The surface this antibody Fv covers on its target, an HPr domain-containing protein from Bacillaceae, spans helices, strands and the loops between them. The helices present leucines and other nonpolar side chains among asparagines and serines, while the strands and loops add charged groups.

Target sequence: MGTESVVLLPKRLSIGQINEFVNAAGSFESEILFFYQGIQINAKGLLSVNLFFLSHYSRNQNEPITLRIEGCDAQEAIKNLSLMLNGYLEQ

Starting binder: VH: QVQLQQWGAGLLKPSETLSLTCAVYGGSFSFYYYSWIRQPPGKGLEWIGEIIDIGIAGYNPSLKSRVTMSVDTSKNQFSLKVSSVTAADTAVYFCARIGFNVSQPRVWGKGTTVTVSS VL: QSVLTQPPSASGTPGQRVSISCSGSSSNIGSNSVWWYQQLPGTAPKLLIFNNNKRPSGVPDRFSGSKSGTSASLAISGLRSEDEADYYCAADDVSLIRKVFGTGTKVTVL

The predicted pose of the binder on its target:
Amino acid sequence: MGTESVVLLPKRLSIGQINEFVNAAGSFESEILFFYQGIQINAKGLLSVNLFFLSHYSRNQNEPITLRIEGCDAQEAIKNLSLMLNGYLEQ
Amino acid sequence: QVQLQQWGAGLLKPSETLSLTCAVYGGSFSFYYYSWIRQPPGKGLEWIGEIIDIGIAGYNPSLKSRVTMSVDTSKNQFSLKVSSVTAADTAVYFCARIGFNVSQPRVWGKGTTVTVSS
Amino acid sequence: QSVLTQPPSASGTPGQRVSISCSGSSSNIGSNSVWWYQQLPGTAPKLLIFNNNKRPSGVPDRFSGSKSGTSASLAISGLRSEDEADYYCAADDVSLIRKVFGTGTKVTVL
């Protein structure tokens, strides 16, 4: 069972926040992906997510991206991970 | 079954450029990330780098100045170059595919033995 | 230089339980999940344990992993002759922004 949501990707995250998000994503059974302008990013990979943020950093903007989650715990995962990303915006 | 087949020159002289290629068979190339890992004789594994299928790469900081990875999506291939090789670059080099539900290398090539002569 | 430290060898007789330690730091094991690979002689590594304690499909349940603080452990219960191999832990390191592997442990079945 799959779900997706448009979330705001913070313009800047620390490596610690990236690691926190990646570890949270890794706790779910579902496959979890970011989709941005034809790019697919494995949300469970610290290096993948960090590479994505490095290439995105020069834009200096919060940007909407698609978070797509496929698996048995997809509804729980999208809820928790979307809240986590939103919390980083307010920081 | 997904398989990785790798090739490249196995004997180099110091200062030459190591060039290896890995092809994905029996499955999709897109939707995955790719890595090179090496293992010197009798020693452990060393991560070289990781590349996403559209060509964005991250490298081991200790090797970054000499390493380039690339993809060729039309051929379902990804490649490694290591410039200015020395005897310290002698190793078995493995290519690997990283799945989306697994953030570490999961499917590995058979390895290519690279020897840098004196 | 963030290398995860493992004992160079471990041994047991068939049926015994063997444990392999993996010692890291706050920037790797302390902050990230641990992975384990089995490397049979002359072959490429094979994923054995992911996310500290989970087994991929096809890996027997006699292999188990755990993590505490900055250390991790792989246990092989019911040791069999086919378990004779090199074993490597691995983790991401948030300070170095790279994957790091353990020094490797050769398991011998006596």

Numbering runs sequentially along each chain, without an antibody scheme. Binder residues are marked VH or VL, and unmarked residues belong to the target. All structures and binding changes here are computed predictions, unconfirmed by experiment.

Problem 1. How does VL R98E+K99M, in CDR-L3, compare with the starting design?

Solution. It ranks lower, so the start remains the current lead. Originally VL Lys99 rests against the helical Leu47, and VL Arg98 grazes it. The mutant cannot be placed on the target with confidence, so its contacts offer no explanation, and neither mutation can be singled out.

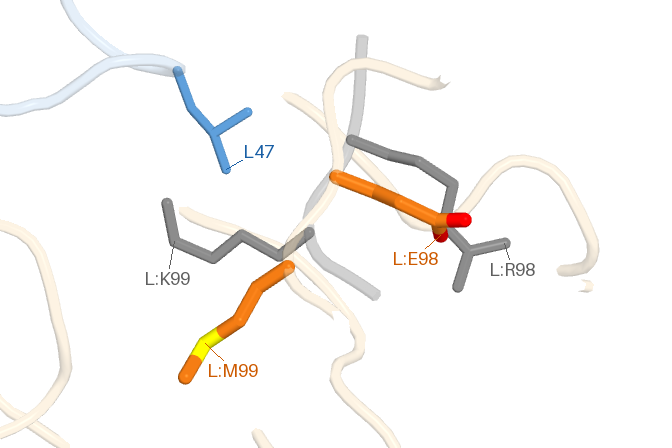
VL R98E+K99M is shown near Leu47, with old side chains in gray, new ones in orange and target residues in blue. Each close-up shows one of several predicted models, with close polar atoms joined by dashes; some don't hold up in repeat predictions, and the text doesn't count them.

Problem 2. What follows from VH Y33D+F100S, which replaces aromatic residues in CDR-H1 and CDR-H3?

Solution. The pair is predicted to stabilize the complex greatly and is carried forward. VH Tyr33 lies against Ile41, Asn42 and Ser48 and hydrogen-bonds to the Asn42 backbone, whereas its replacement bonds to Ser48. VH Phe100 touches Leu33, whereas serine bonds to the strand residue Glu31. Small side chains may fit this largely polar patch better than rings, though the trial does not separate the two mutations.

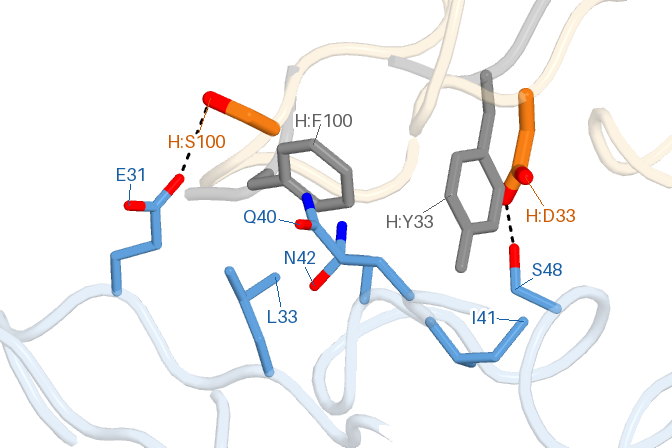
VH Y33D+F100S appears with Glu31, Leu33, Ile41, Asn42 and Ser48.

Problem 3. How does VL S31T+I97L, a conservative pair in CDR-L1 and CDR-L3, fare?

Solution. It is expected to hurt and is dropped. The backbone of VL Ser31 hydrogen-bonds to Asn19 and Asn23, but with threonine only the Asn23 bond remains. VL residue 97 shifts from Ile15 to Asn50. VL Asn32 also loses its bond to Asn19, and VH Gly99 and VH Val102 lose their backbone bonds to Asn42, suggesting that small changes of shape can unsettle both chains.

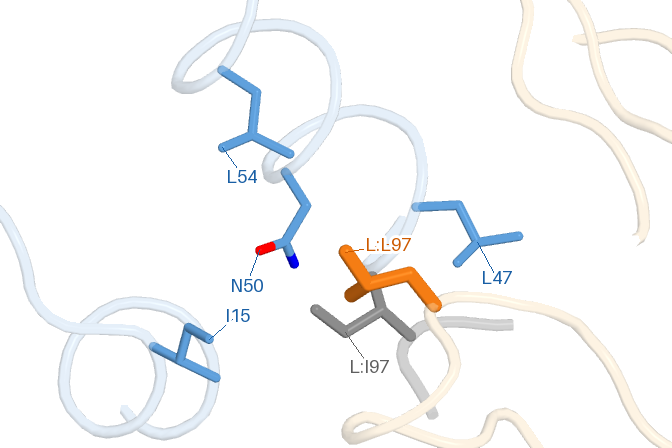
VL I97L is drawn with Ile15, Leu47, Asn50 and Leu54.

Problem 4. What does VH N101P do in CDR-H3?

Solution. It ranks far below the current lead. VH Asn101 hydrogen-bonds to Lys44 and the Glu29 backbone, both in loops, and leans on Glu31. Proline, which cannot donate a hydrogen bond, only brushes Glu29 and Lys44, and the bond from VH Gly99 to Asn42 disappears. New contacts from VH Ser100 to Glu31 and VH Ser103 to Lys44 apparently fail to compensate.

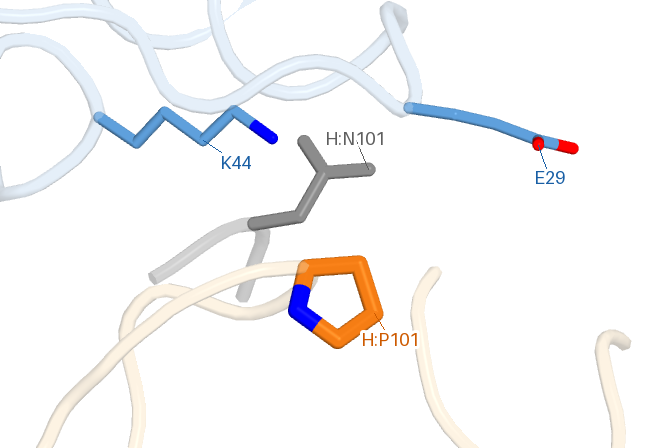
VH N101P is shown by Glu29 and Lys44, with the old binder laid onto the new pose.

Problem 5. Further along CDR-H3, what is the effect of VH S103L?

Solution. It is predicted to destabilize the complex severely. VH Ser103 only skims Lys44 and Gly45, while leucine presses against both and Asn42. VL Ile97 gains contact with Asn50, but the VH Gly99 and VH Val102 backbone bonds to Asn42 vanish, as does the bond from VL Asn32 to Asn19. The added bulk probably displaces the loop.

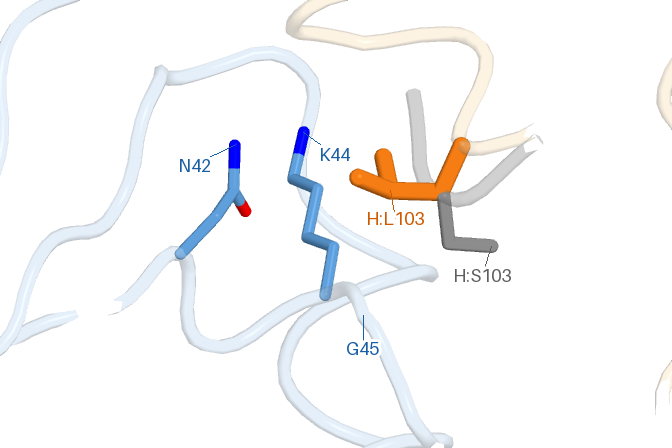
VH S103L appears beside Asn42, Lys44 and Gly45.

Problem 6. How does a charged residue at that position, VH S103E, compare with the current lead?

Solution. It too ranks far lower, and serine stays. Glutamate hydrogen-bonds to Asn42 and Ser48 and lies against Lys44 and Gly45, yet the same bonds are lost as with leucine. Since nonpolar and charged replacements behave alike, size is the likely cause.

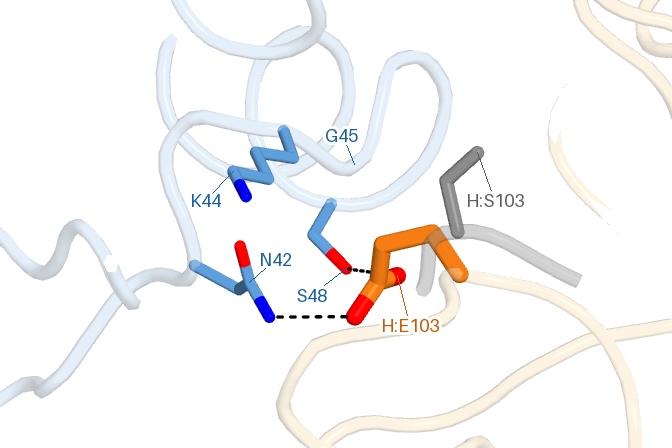
VH S103E is drawn with Asn42, Lys44, Gly45 and Ser48.

Problem 7. What happens when VH D33A shortens the CDR-H1 aspartate?

Solution. The mutation is expected to help and joins the current lead. VH Asp33 hydrogen-bonds to Ser48, which alanine scarcely reaches, so that bond is dispensable. Stripping water from a carboxylate may cost more than the bond repays, and a preference for little bulk would also fit the earlier removal of tyrosine.

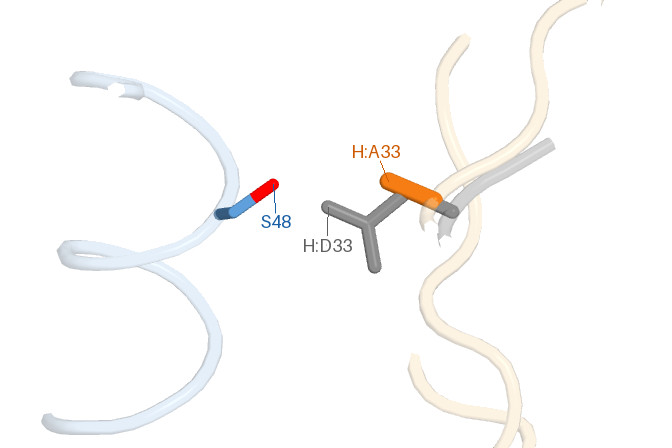
VH D33A is shown next to Ser48.

Problem 8. Where does VH I56P, in CDR-H2, rank?

Solution. It ranks higher and is kept. VH Ile56 touches the helical Leu51 and Ser55, while proline retains Ser55 and gives up Leu51. The contacts do not explain the gain, although proline might hold the loop in a favorable shape.

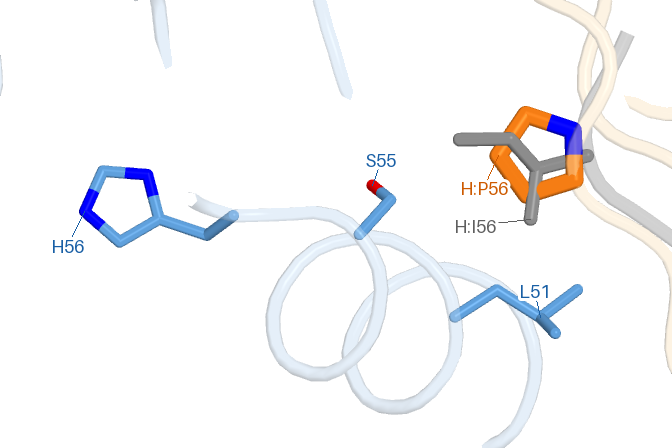
VH I56P appears with Leu51, Ser55 and His56.

Problem 9. What comes of exchanging an amide for an acid in CDR-L1 with VL N32D?

Solution. A large destabilization is predicted, so asparagine stays. VL Asn32 hydrogen-bonds to the helical Asn19 and Asn23, whereas aspartate makes no lasting contact. VL Ser31 loses its bond to Asn23, and VL Val94 and VL Ile97 leave Ile15, although contacts form at Lys44 and Asn50. The two side chains are similar in shape, which points to the lost hydrogen-bond donor or the added charge.

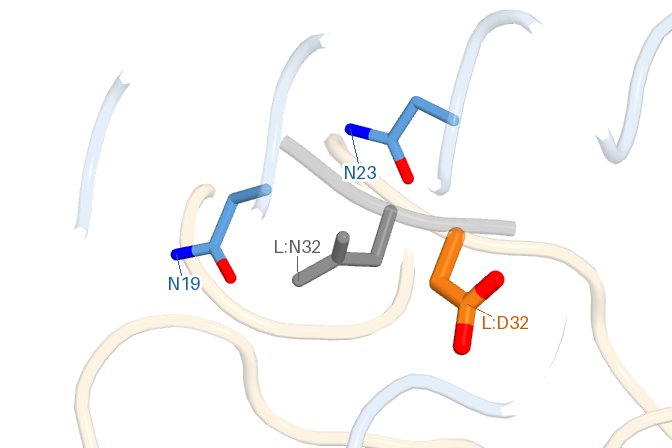
VL N32D is drawn with Asn19 and Asn23.

Problem 10. How does VH V102I + VL R98S, altering both CDR3 loops, perform?

Solution. The ranking is essentially unchanged, and the current lead stands. Before and after, VH residue 102 has only glancing side-chain contact with Asn42, as VL residue 98 has with Leu47. Such marginal roles may explain the tolerance, even though VH Ile52 loses contact with Leu51.

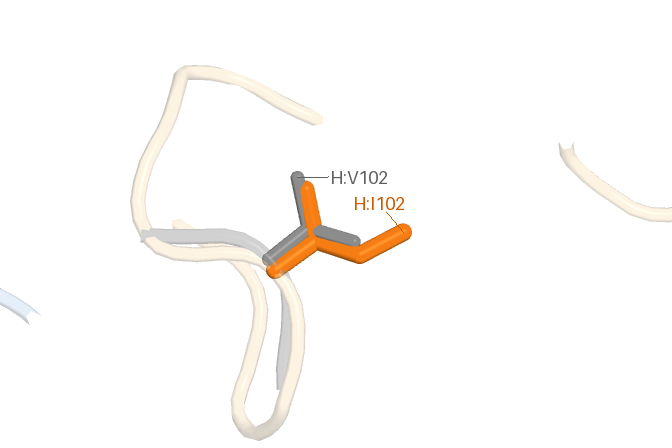
VH V102I is shown with no target residue near enough to draw.

Problem 11. What does VL S31H, placing a ring in CDR-L1, do?

Solution. It is expected to hurt badly and is not kept. Histidine rests on Asn23, but the backbone bonds of VL Ser31 to Asn19 and Asn23 are gone. VL Asn32 loses both partners too, and VL Val94 leaves Ile15, while contacts appear at Lys44 and Asn50. As the threonine trial hints, there seems to be little room beyond serine here.

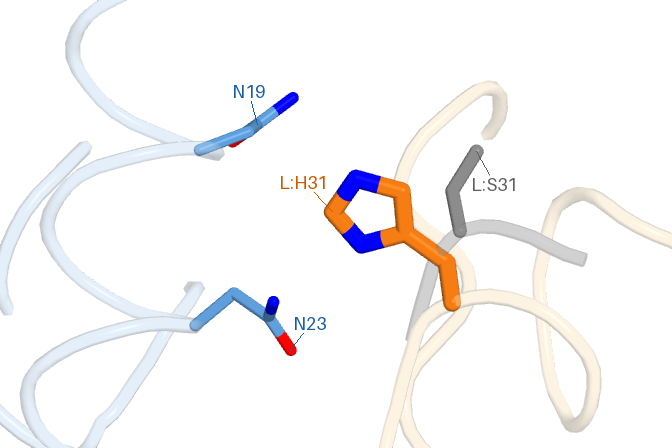
VL S31H appears beside Asn19 and Asn23.

Problem 12. How does VH F31G+D53Y, removing a ring from CDR-H1 and adding one to CDR-H2, fare?

Solution. The pair is predicted to stabilize the complex, and this variant becomes the current lead. VH Phe31 lies against the strand residue Gln40, which glycine hardly touches. VH Asp53 has no steady partner, whereas tyrosine hydrogen-bonds to the Gln40 backbone. Its longer reach may suit this strand, but either mutation could contribute.

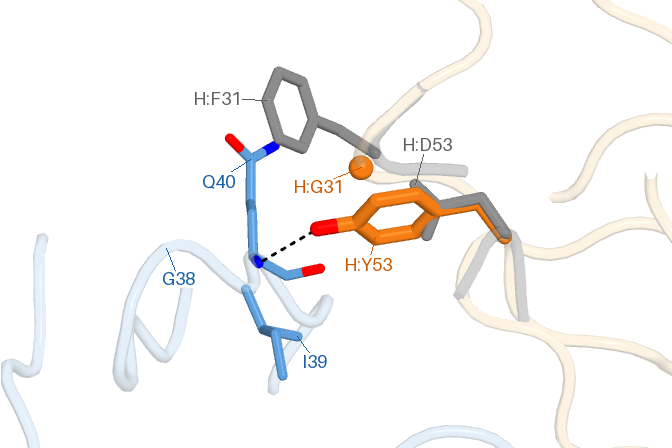
VH F31G+D53Y is drawn with Gly38, Ile39 and Gln40.

Problem 13. What happens when VH Y53M replaces that tyrosine?

Solution. The design ranks lower, so tyrosine stays. Methionine loses the Gln40 backbone bond and finds no stable contact. The VH Gly31 backbone now bonds to Gln40, VH Ile54 meets Phe52 and VH Pro56 meets Leu51, evidently without making up the loss. This supports a contribution from tyrosine itself, plausibly through its hydroxyl.

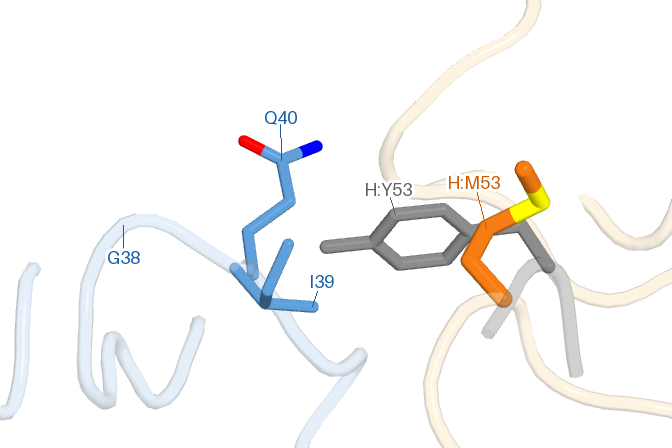
VH Y53M is shown near Gly38, Ile39 and Gln40.

Problem 14. What is the effect of lengthening a CDR-L3 acid with VL D92E?

Solution. It is predicted to be about neutral and is not adopted. VL Asp92 grazes Leu46 and Leu47, while glutamate settles against Leu46, as does VL Val94. A charged side chain probably gains little from closer contact with leucine.

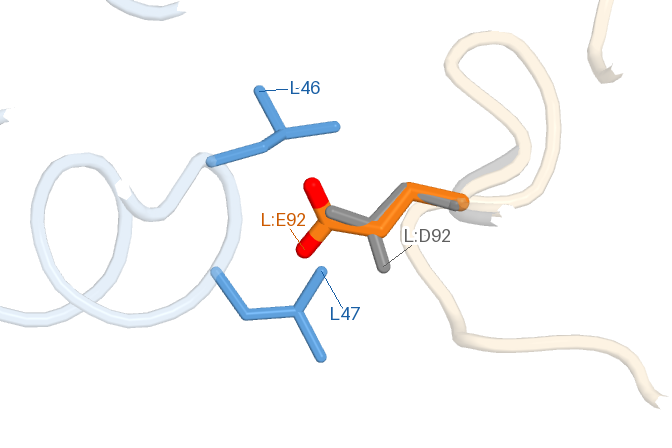
VL D92E appears with Leu46 and Leu47.

Problem 15. Where does VL R98Y, in the same loop, rank?

Solution. It comes out roughly level with the current lead, which is retained. Tyrosine, like arginine, only brushes Leu47. VL Ile97 gains contact with Leu46, Leu47 and Asn50, while VH Ile52 leaves Phe52 and VL Val94 leaves Ile15, changes that may cancel.

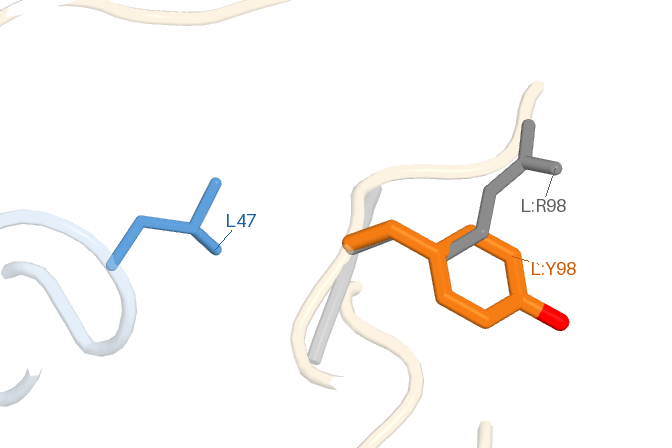
VL R98Y is drawn beside Leu47.

The best design overall comes from trial 12. It carries VH F31G+Y33A+D53Y+I56P+F100S with VL unchanged, ranks far above the start and has a confidently predicted interface.

Final binder: VH: QVQLQQWGAGLLKPSETLSLTCAVYGGSFSGYAYSWIRQPPGKGLEWIGEIIYIGPAGYNPSLKSRVTMSVDTSKNQFSLKVSSVTAADTAVYFCARIGSNVSQPRVWGKGTTVTVSS VL: QSVLTQPPSASGTPGQRVSISCSGSSSNIGSNSVWWYQQLPGTAPKLLIFNNNKRPSGVPDRFSGSKSGTSASLAISGLRSEDEADYYCAADDVSLIRKVFGTGTKVTVL

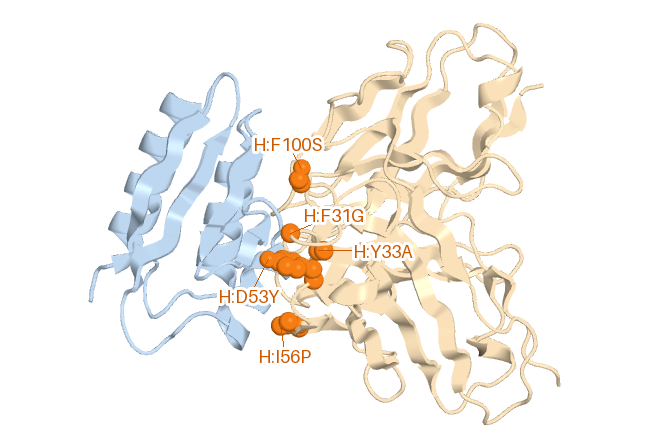
The whole final complex is shown with the target in pale blue, the binder in pale orange and side chains that differ from the start as orange spheres.

Against this target, the predictions favor preserving two hydrogen-bond networks. In CDR-H3, a small polar VH Ser100 meets Glu31, the amide of VH Asn101 reaches Glu29 and Lys44, and the backbones of VH Gly99 and VH Val102 hold Asn42. In CDR-L1, a compact VL Ser31 and a neutral VL Asn32 together engage Asn19 and Asn23. Further bonds run from VH Tyr53 to the Gln40 backbone, VH Glu50 to Ser48 and VL Asn51 to the Gly26 backbone.

Nonpolar side chains complete the modelled interface: VH Trp47 on Leu47, VH Ile52 on Leu51 and Phe52, VH Ile54 on Ile39, and VL Val94 and VL Ile97 on Ile15, though none is mutated alone. Proline is favored at VH 56 and small, uncharged residues at VH 33 and VH 103, while VL 92 and VL 98 tolerate some variation. The predictions argue against bulk at VH 103 or VL 31, proline at VH 101, methionine at VH 53 and aspartate at VL 32, and more generally against contacts gained at the expense of either network.